Engineer: The target is a polyketide cyclase from Streptomyces: MIPVNDKPLSKRTPEEVYASHGAALMAEDLDALAANFAEDAVIITPAGVRHGKDGARQNFTQLFSDLPQAEWDMKTTLFGGEILFLEWSATSAENNATHGVDTFVIRDGLIQAQTVRYALTPKSR

The starting nanobody, numbered sequentially along its chain, is: DVQLVESGGGLVQPGGSLRLSCAASGFTVNDRFMGWFRQAPGKEREFIGSIAKGRSNTFYAVSEKGRFTISRDNSKNTLYLQMNSLRPEDTAVYYCAAIAPRSVYVDADYWGQGTLVTVSS

The two are predicted to dock like this:
């Protein structure tokens, strides 16, 4: 029998949400990524503030344009209650990203807030 | 006919190491996101990590500080989980899977039947 996870979303821990986020990121699955965000989530980058699942889609669309089919290195993953601190780098055919940093607020089984910053370096240099 | 068969589980003392194997048939492991899950007694299934299709980069959902390593040997169509510095908390049934993140849950298209790892003095 193929096991199926049917746990209600609101009962997911921050670690479970991060696992779902990472799998969706590796698959470049925008719908799966957005599904992990609250309808009223706040997403902050140096370019501005976006909201909700639609805001998440916009940000991850940009991310995959910057870093197509990236090889991700999740250097630091630290959970403190509702807060996840993530440091990362990535390589891709177009750009590399170094010193990526995210903070997530994860509550009620969904991402309520994310801040994210990374710097791009063109790979062909 | 797709089949995933885990092996390498058993009883091990704390601090020990085990390497789990997952032999696949009916598909090529390099063509799929592959990963490992575990389920401790009385606990929900936990995603451990995955390896990208066609590439060697990995993602780990549990922060085991480098104790667990996922790898793949394409010539043997086999996925591996190397577990070091084992602790009693690592006691669980370990499952190999072809991962399909279809919703907010990490889930799989195909599962192995699992191999039991018991970490006990």
């Amino acid at each position: 029998m193929i096991p199926v996870n049917d746990k209600p979303l609101s009962k997911r821990t921050p670690e479970e949400v991060y696992a779902s986020h990472g799998a969706a990121l590796m698959a470049e699955d925008l719908d799966a990524l957005a599904a992990n965000f609250a309808e009223d989530a706040v997403i902050i980058t140096p370019a501005g503030v976006r909201h909700g699942k639609d805001g998440a889609r916009q940000n991850f669309t940009q991310l995959f344009s910057d870093l197509p089919q990236a090889e991700w290195d999740m250097k630091t993953t630290l959970f403190g209650g509702e807060i996840l601190f993530l440091e990362w780098s990535a390589t891709s055919a177009e750009n590399n990203a170094t010193h990526g940093v995210d903070t997530f607020v994860i509550r009620d089984g969904l991402i309520q807030a994310q801040t994210v910053r990374y710097a791009l370096t063109p790979k062909s240099r | 006919d797709v089949q995933l068969v885990e092996s390498g589980g058993g009883l091990v003392q704390p601090g020990g190491s085990l390497r789990l194997s997952c032999a696949a048939s009916g598909f090529t492991v390099n063509d799929r996101f592959m990963g490992w899950f575990r389920q401790a007694p009385g606990k929900e299934r936990e995603f451990i990590g995955s390896i990208a299709k066609g590439r060697s980069n990995t993602f780990y959902a549990v922060s085991e500080k480098g104790r667990f390593t996922i790898s793949r040997d394409n010539s043997k169509n086999t996925l591996y989980l190397q577990m070091n510095s084992l602790r009693p908390e690592d006691t669980a049934v370990y499952y190999c899977a072809a991962i399909a993140p279809r919703s907010v849950y990490v889930d799989a298209d195909y599962w192995g039947q699992g191999t039991l790892v018991t970490v006990s003095s």

Analyst: All structures and binding effects here, however plausible, are computed rather than measured.

Engineer: The first variant has threonine in place of the binder's Arg55. That CDR2 arginine rests against target Gln69 and hydrogen-bonds to its backbone. What happens?

Analyst: Computed binding goes down, so the starting design remains the reference, our best so far. The variant has no reliable pose, but threonine is probably too short to reach that backbone.

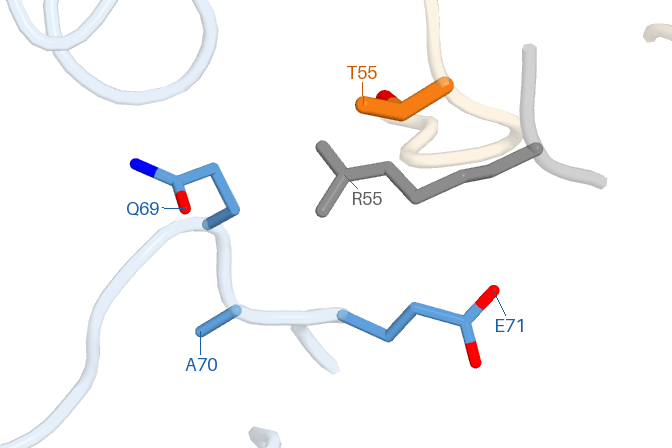
Threonine (orange) in place of Arg55 (gray), with target Gln69, Ala70 and Glu71 (blue). Only one of the repeated predictions is pictured each time, with dashes for its possible hydrogen bonds; the text follows the consensus of the predictions, so the two can differ.

Engineer: What about leucine in place of Ala52, a CDR2 residue that just grazes target Met26?

Analyst: Predicted binding is essentially unchanged, and alanine stays. Leucine does settle against Met26, while binder Phe59 trades target Met74 for Ala19 and binder Tyr95 meets target Pro3. The added packing brings no clear benefit.

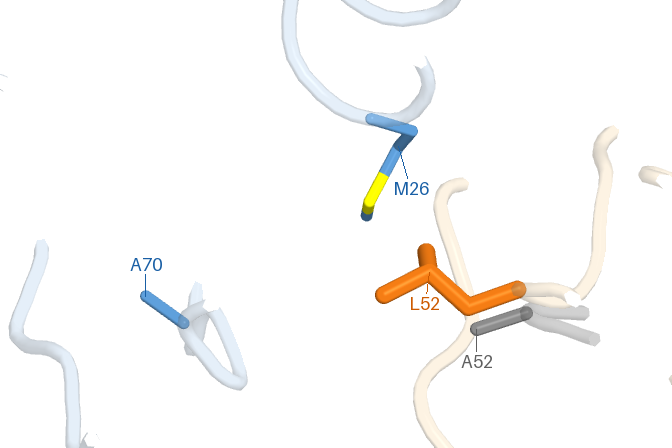
Leucine in place of Ala52, with target Met26 and Ala70.

Engineer: And valine in place of Arg55, the partner of target Gln69?

Analyst: It comes out far behind in the prediction, with no dependable placement. Valine's side chain cannot donate a hydrogen bond, which may add to the cost of being short.

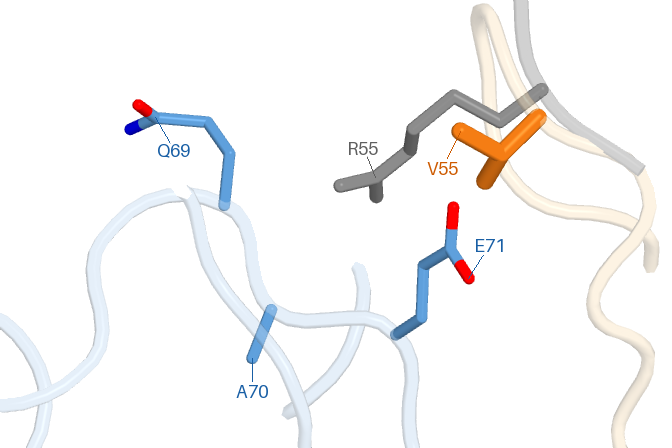
Valine in place of Arg55, with target Gln69, Ala70 and Glu71.

Engineer: Ser50 in CDR2 lightly brushes target Met26. How does arginine do in its place?

Analyst: That variant is expected to be a much weaker binder. Its pose is uncertain, though a long, charged side chain may fit poorly beside the nonpolar methionine.

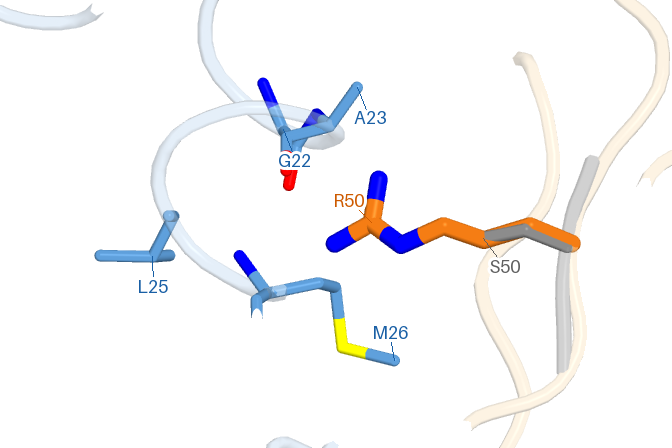
Arginine in place of Ser50, overlaid on the reference pose, with target Gly22, Ala23, Leu25 and Met26.

Engineer: Take serine in place of Phe59 in CDR2, with valine in place of Ser103 in CDR3. Phe59 covers target Tyr18, Gly22, Met26 and Met74, while Ser103 skims target Ser20 and Ala32.

Analyst: Computed binding drops sharply, and no trustworthy pose emerges. Removing an aromatic ring from a hydrophobic patch is a likely cause, but the two substitutions cannot be separated.

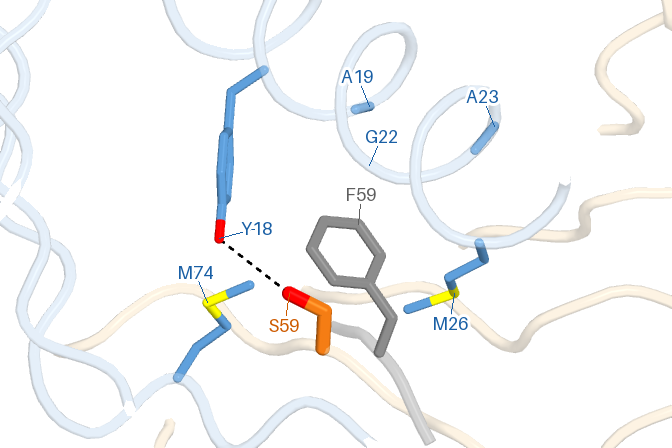
Serine in place of Phe59, with target Tyr18, Gly22, Met26 and Met74.

Engineer: What about tyrosine in place of Asp107, a CDR3 residue that hardly reaches target Val4?

Analyst: Predicted binding is greatly reduced, with no settled pose. Such a faint contact doesn't explain the loss; perhaps aspartate helps shape the loop.

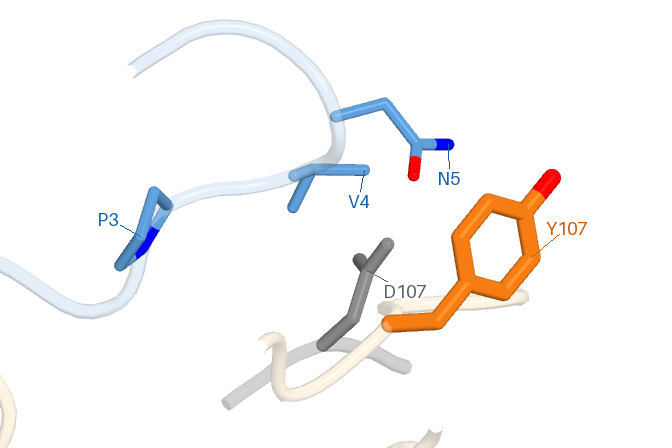
Tyrosine in place of Asp107, with target Pro3, Val4 and Asn5.

Engineer: Suppose CDR2 has tyrosine in place of Asn57 and leucine in place of Phe59. Asn57 lies against target Glu71, and Phe59 against the patch around target Tyr18 and Met26.

Analyst: The pair falls far behind in the prediction and cannot be placed reliably. Leucine may cover the patch less fully, or tyrosine may crowd its neighbours.

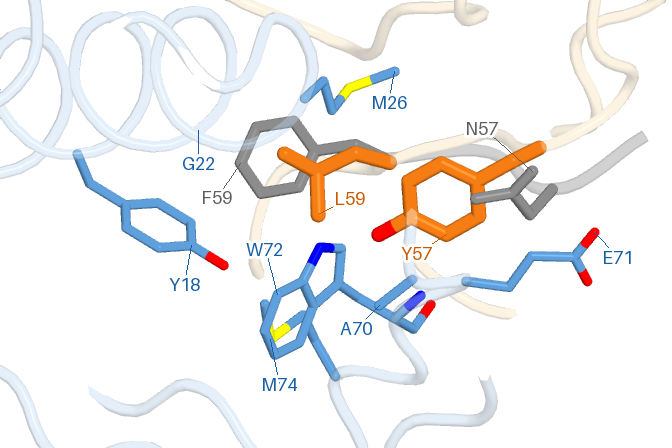
Tyrosine in place of Asn57 and leucine in place of Phe59, with target Tyr18, Met26, Glu71 and Trp72.

Engineer: And alanine in place of Arg55, with phenylalanine in place of Asp107? The arginine bonds to target Gln69, and the aspartate grazes target Val4.

Analyst: A far weaker binder is expected, again without a clear pose. Other substitutions at each position are costly alone, so either could contribute.

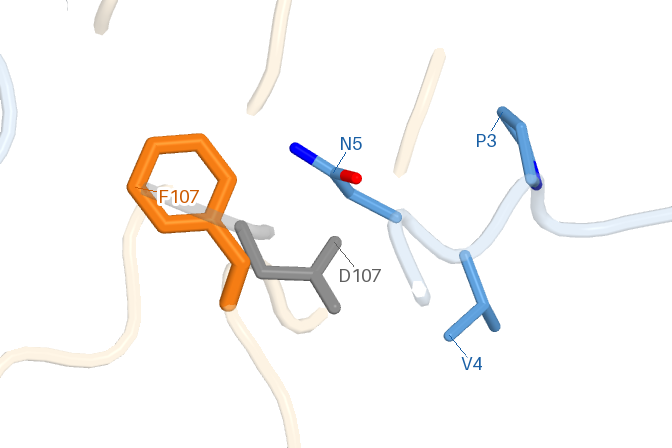
Phenylalanine in place of Asp107, overlaid on the reference pose, with target Pro3, Val4 and Asn5.

Engineer: How about serine in place of Asn57, which leans on target Glu71?

Analyst: Computed binding goes up, and this becomes the reference. Serine keeps the Glu71 contact and adds a hydrogen bond to the backbone of target Trp72. Its hydroxyl seems well placed to meet that strand.

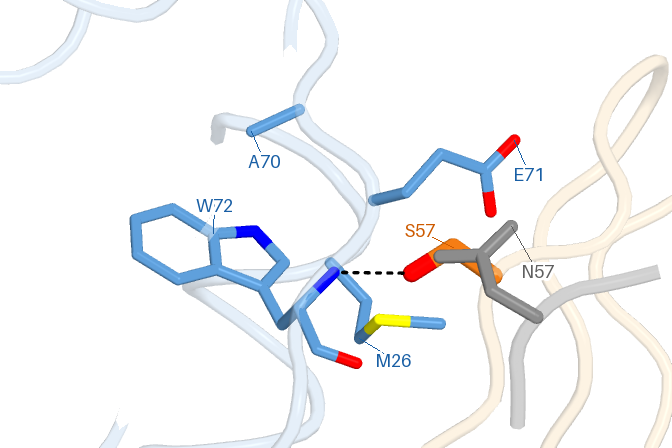
Serine in place of Asn57, with target Glu71 and Trp72.

Engineer: Now take glutamate in place of Ser57 and threonine in place of Ser103. The former serine engages target Glu71 and Trp72; the latter brushes target Ser20 and Ala32.

Analyst: Predicted binding is much reduced, so both serines stay. The pose is unresolved. Repulsion between glutamate and target Glu71 is plausible, though threonine may share the blame.

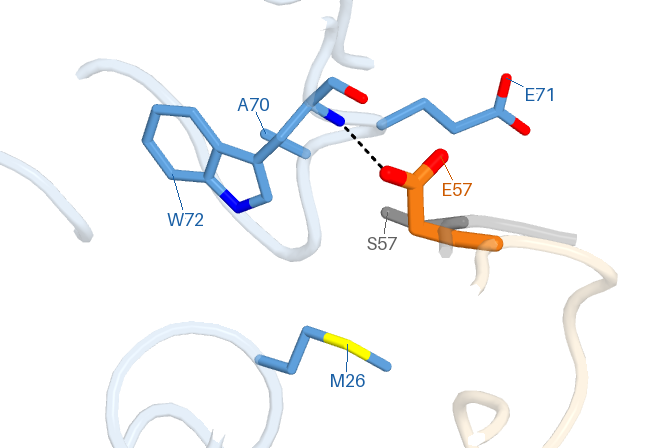
Glutamate in place of Ser57, with target Glu71 and Trp72.

Engineer: What of leucine in place of Tyr105? This CDR3 tyrosine lies along target Asn5, Lys7, Leu9 and Arg12, hydrogen-bonding to the backbones of Lys7 and Leu9.

Analyst: The prediction is about level, and tyrosine is retained. Leucine keeps only the Leu9 contact, and binder Glu44 loses its salt bridge to target Lys7 while still touching it. Nonpolar contact with Leu9 may matter more here than the hydrogen bonds.

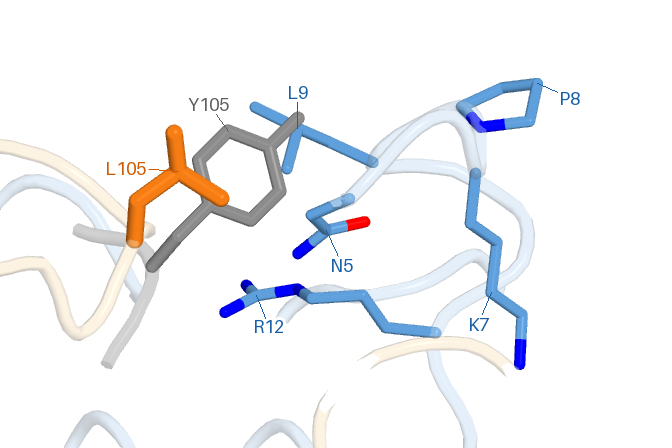
Leucine in place of Tyr105, with target Asn5, Lys7, Leu9 and Arg12.

Engineer: And serine in place of Arg55, which reaches the backbone of target Gln69?

Analyst: It comes out behind in the prediction. Serine makes no lasting contact with the target, which supports the idea that this position needs length.

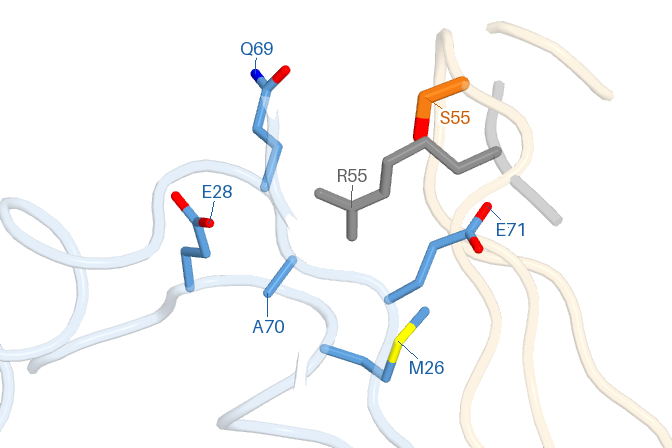
Serine in place of Arg55, with target Glu28, Gln69 and Ala70.

Engineer: What about isoleucine in place of Tyr105, against the target loop from Asn5 to Arg12?

Analyst: This is expected to be a weaker binder. Isoleucine touches target Asn5 and Leu9 without the hydrogen bonds. Leucine lacks those too, so the difference may lie in isoleucine's branching next to the backbone.

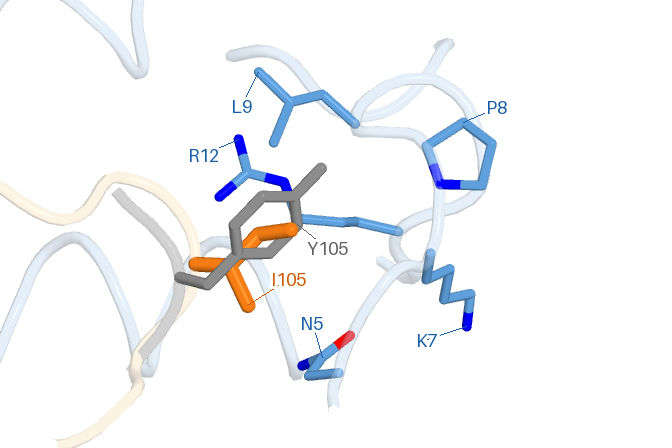
Isoleucine in place of Tyr105, with target Asn5, Lys7, Leu9 and Arg12.

Engineer: Consider histidine in place of Ser57, which touches target Glu71 and bonds to the Trp72 backbone.

Analyst: Predicted binding is improved, and His57 enters the reference. It preserves both interactions and also nestles against target Met26 and Trp72, so the ring probably fills space that serine leaves empty. In the binder's framework, Gln39 and Arg45 gain contacts near the target's N-terminus, while Glu44 gives up its salt bridge.

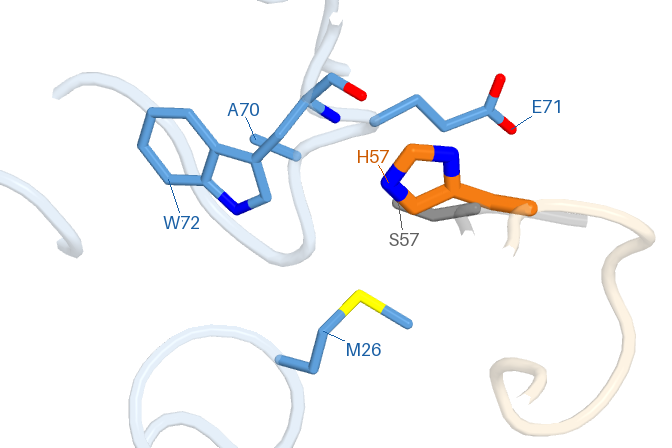
Histidine in place of Ser57, with target Met26, Glu71 and Trp72.

Engineer: What about aspartate in place of Ser103 with glycine in place of Val104? Ser103 skims target Ser20 and Ala32. Val104 contacts target Leu9, Arg12 and Ala35, and its backbone hydrogen-bonds to Arg12 and Ser20.

Analyst: The pair comes out ahead in the prediction, and both carry forward. Asp103 only grazes target Leu9 and Ala35, while Gly104 keeps the hydrogen bonds but loses valine's packing. The contacts don't explain the gain. Glycine might relax the loop, or aspartate might complement target Arg12's charge, but neither can be credited alone.

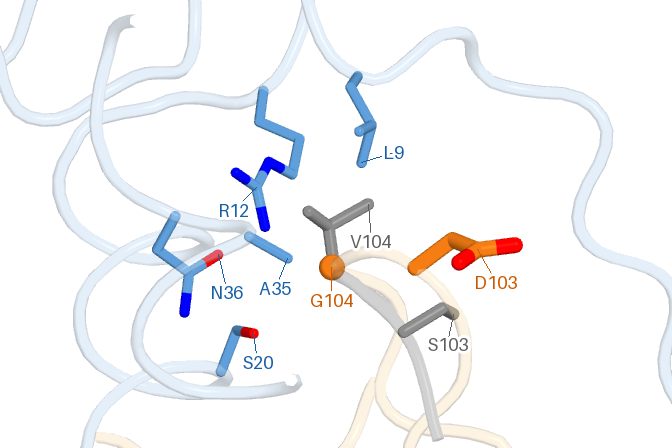
Aspartate in place of Ser103 and glycine in place of Val104, with target Leu9, Arg12, Ser20 and Ala35.

Engineer: And phenylalanine in place of Pro101, a CDR3 residue in marginal contact with target Asp29 and Ala32?

Analyst: Computed binding rises, making this the reference. The ring spreads across target Ala23, Ala24, Ala27, Asp29 and Ala32, where the small helical alanines likely leave room for a broad hydrophobic group. Nearby, binder Ala52 closes on target Met26, and target Ala23 gains contact with binder Phe59 while losing binder Val106.

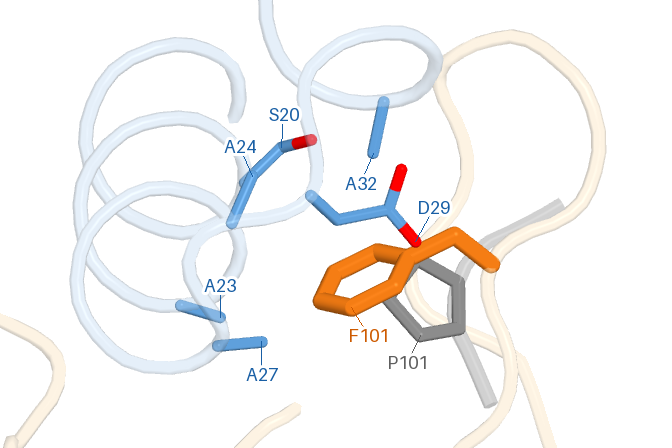
Phenylalanine in place of Pro101, with target Ala23, Ala24, Ala27, Asp29 and Ala32.

Engineer: Which design is best overall?

Analyst: The one carrying His57, Phe101, Asp103 and Gly104, which is expected to be a far stronger binder than the start and has a confidently modelled interface: DVQLVESGGGLVQPGGSLRLSCAASGFTVNDRFMGWFRQAPGKEREFIGSIAKGRSHTFYAVSEKGRFTISRDNSKNTLYLQMNSLRPEDTAVYYCAAIAFRDGYVDADYWGQGTLVTVSS

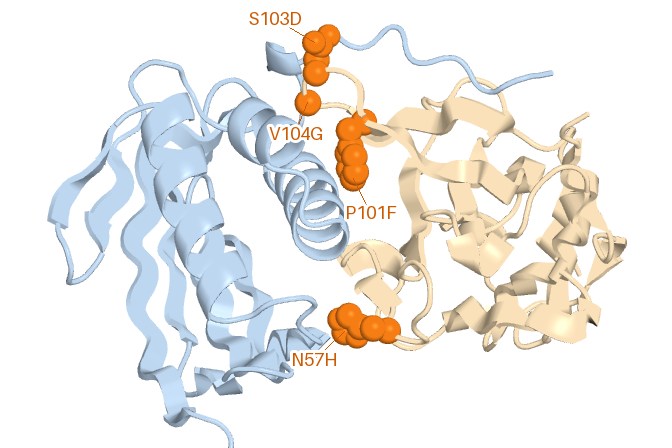
The final complex, with the target pale blue, the binder pale orange and the substituted side chains as orange spheres.

Engineer: So what does this target want from a binder?

Analyst: The predictions favor aromatic rings over the target's helical surface around Ala23, Met26 and Ala27, supplied by binder Phe33, Phe59 and Phe101. Beside that patch, they favor hydrogen bonds to the target's backbone: a long arginine at binder position 55 reaching Gln69 and Ala70, and histidine at 57 both bonding to and resting against Trp72. In CDR3 they prefer Asp103 and Gly104 together, with tyrosine or leucine at 105, while framework residues hold the target's N-terminus.

They disfavor short side chains at binder position 55, arginine at 50, isoleucine at 105 and tyrosine at 107. Shrinking Phe59, or putting glutamate or tyrosine at 57, also looks risky, although that evidence comes only from paired substitutions.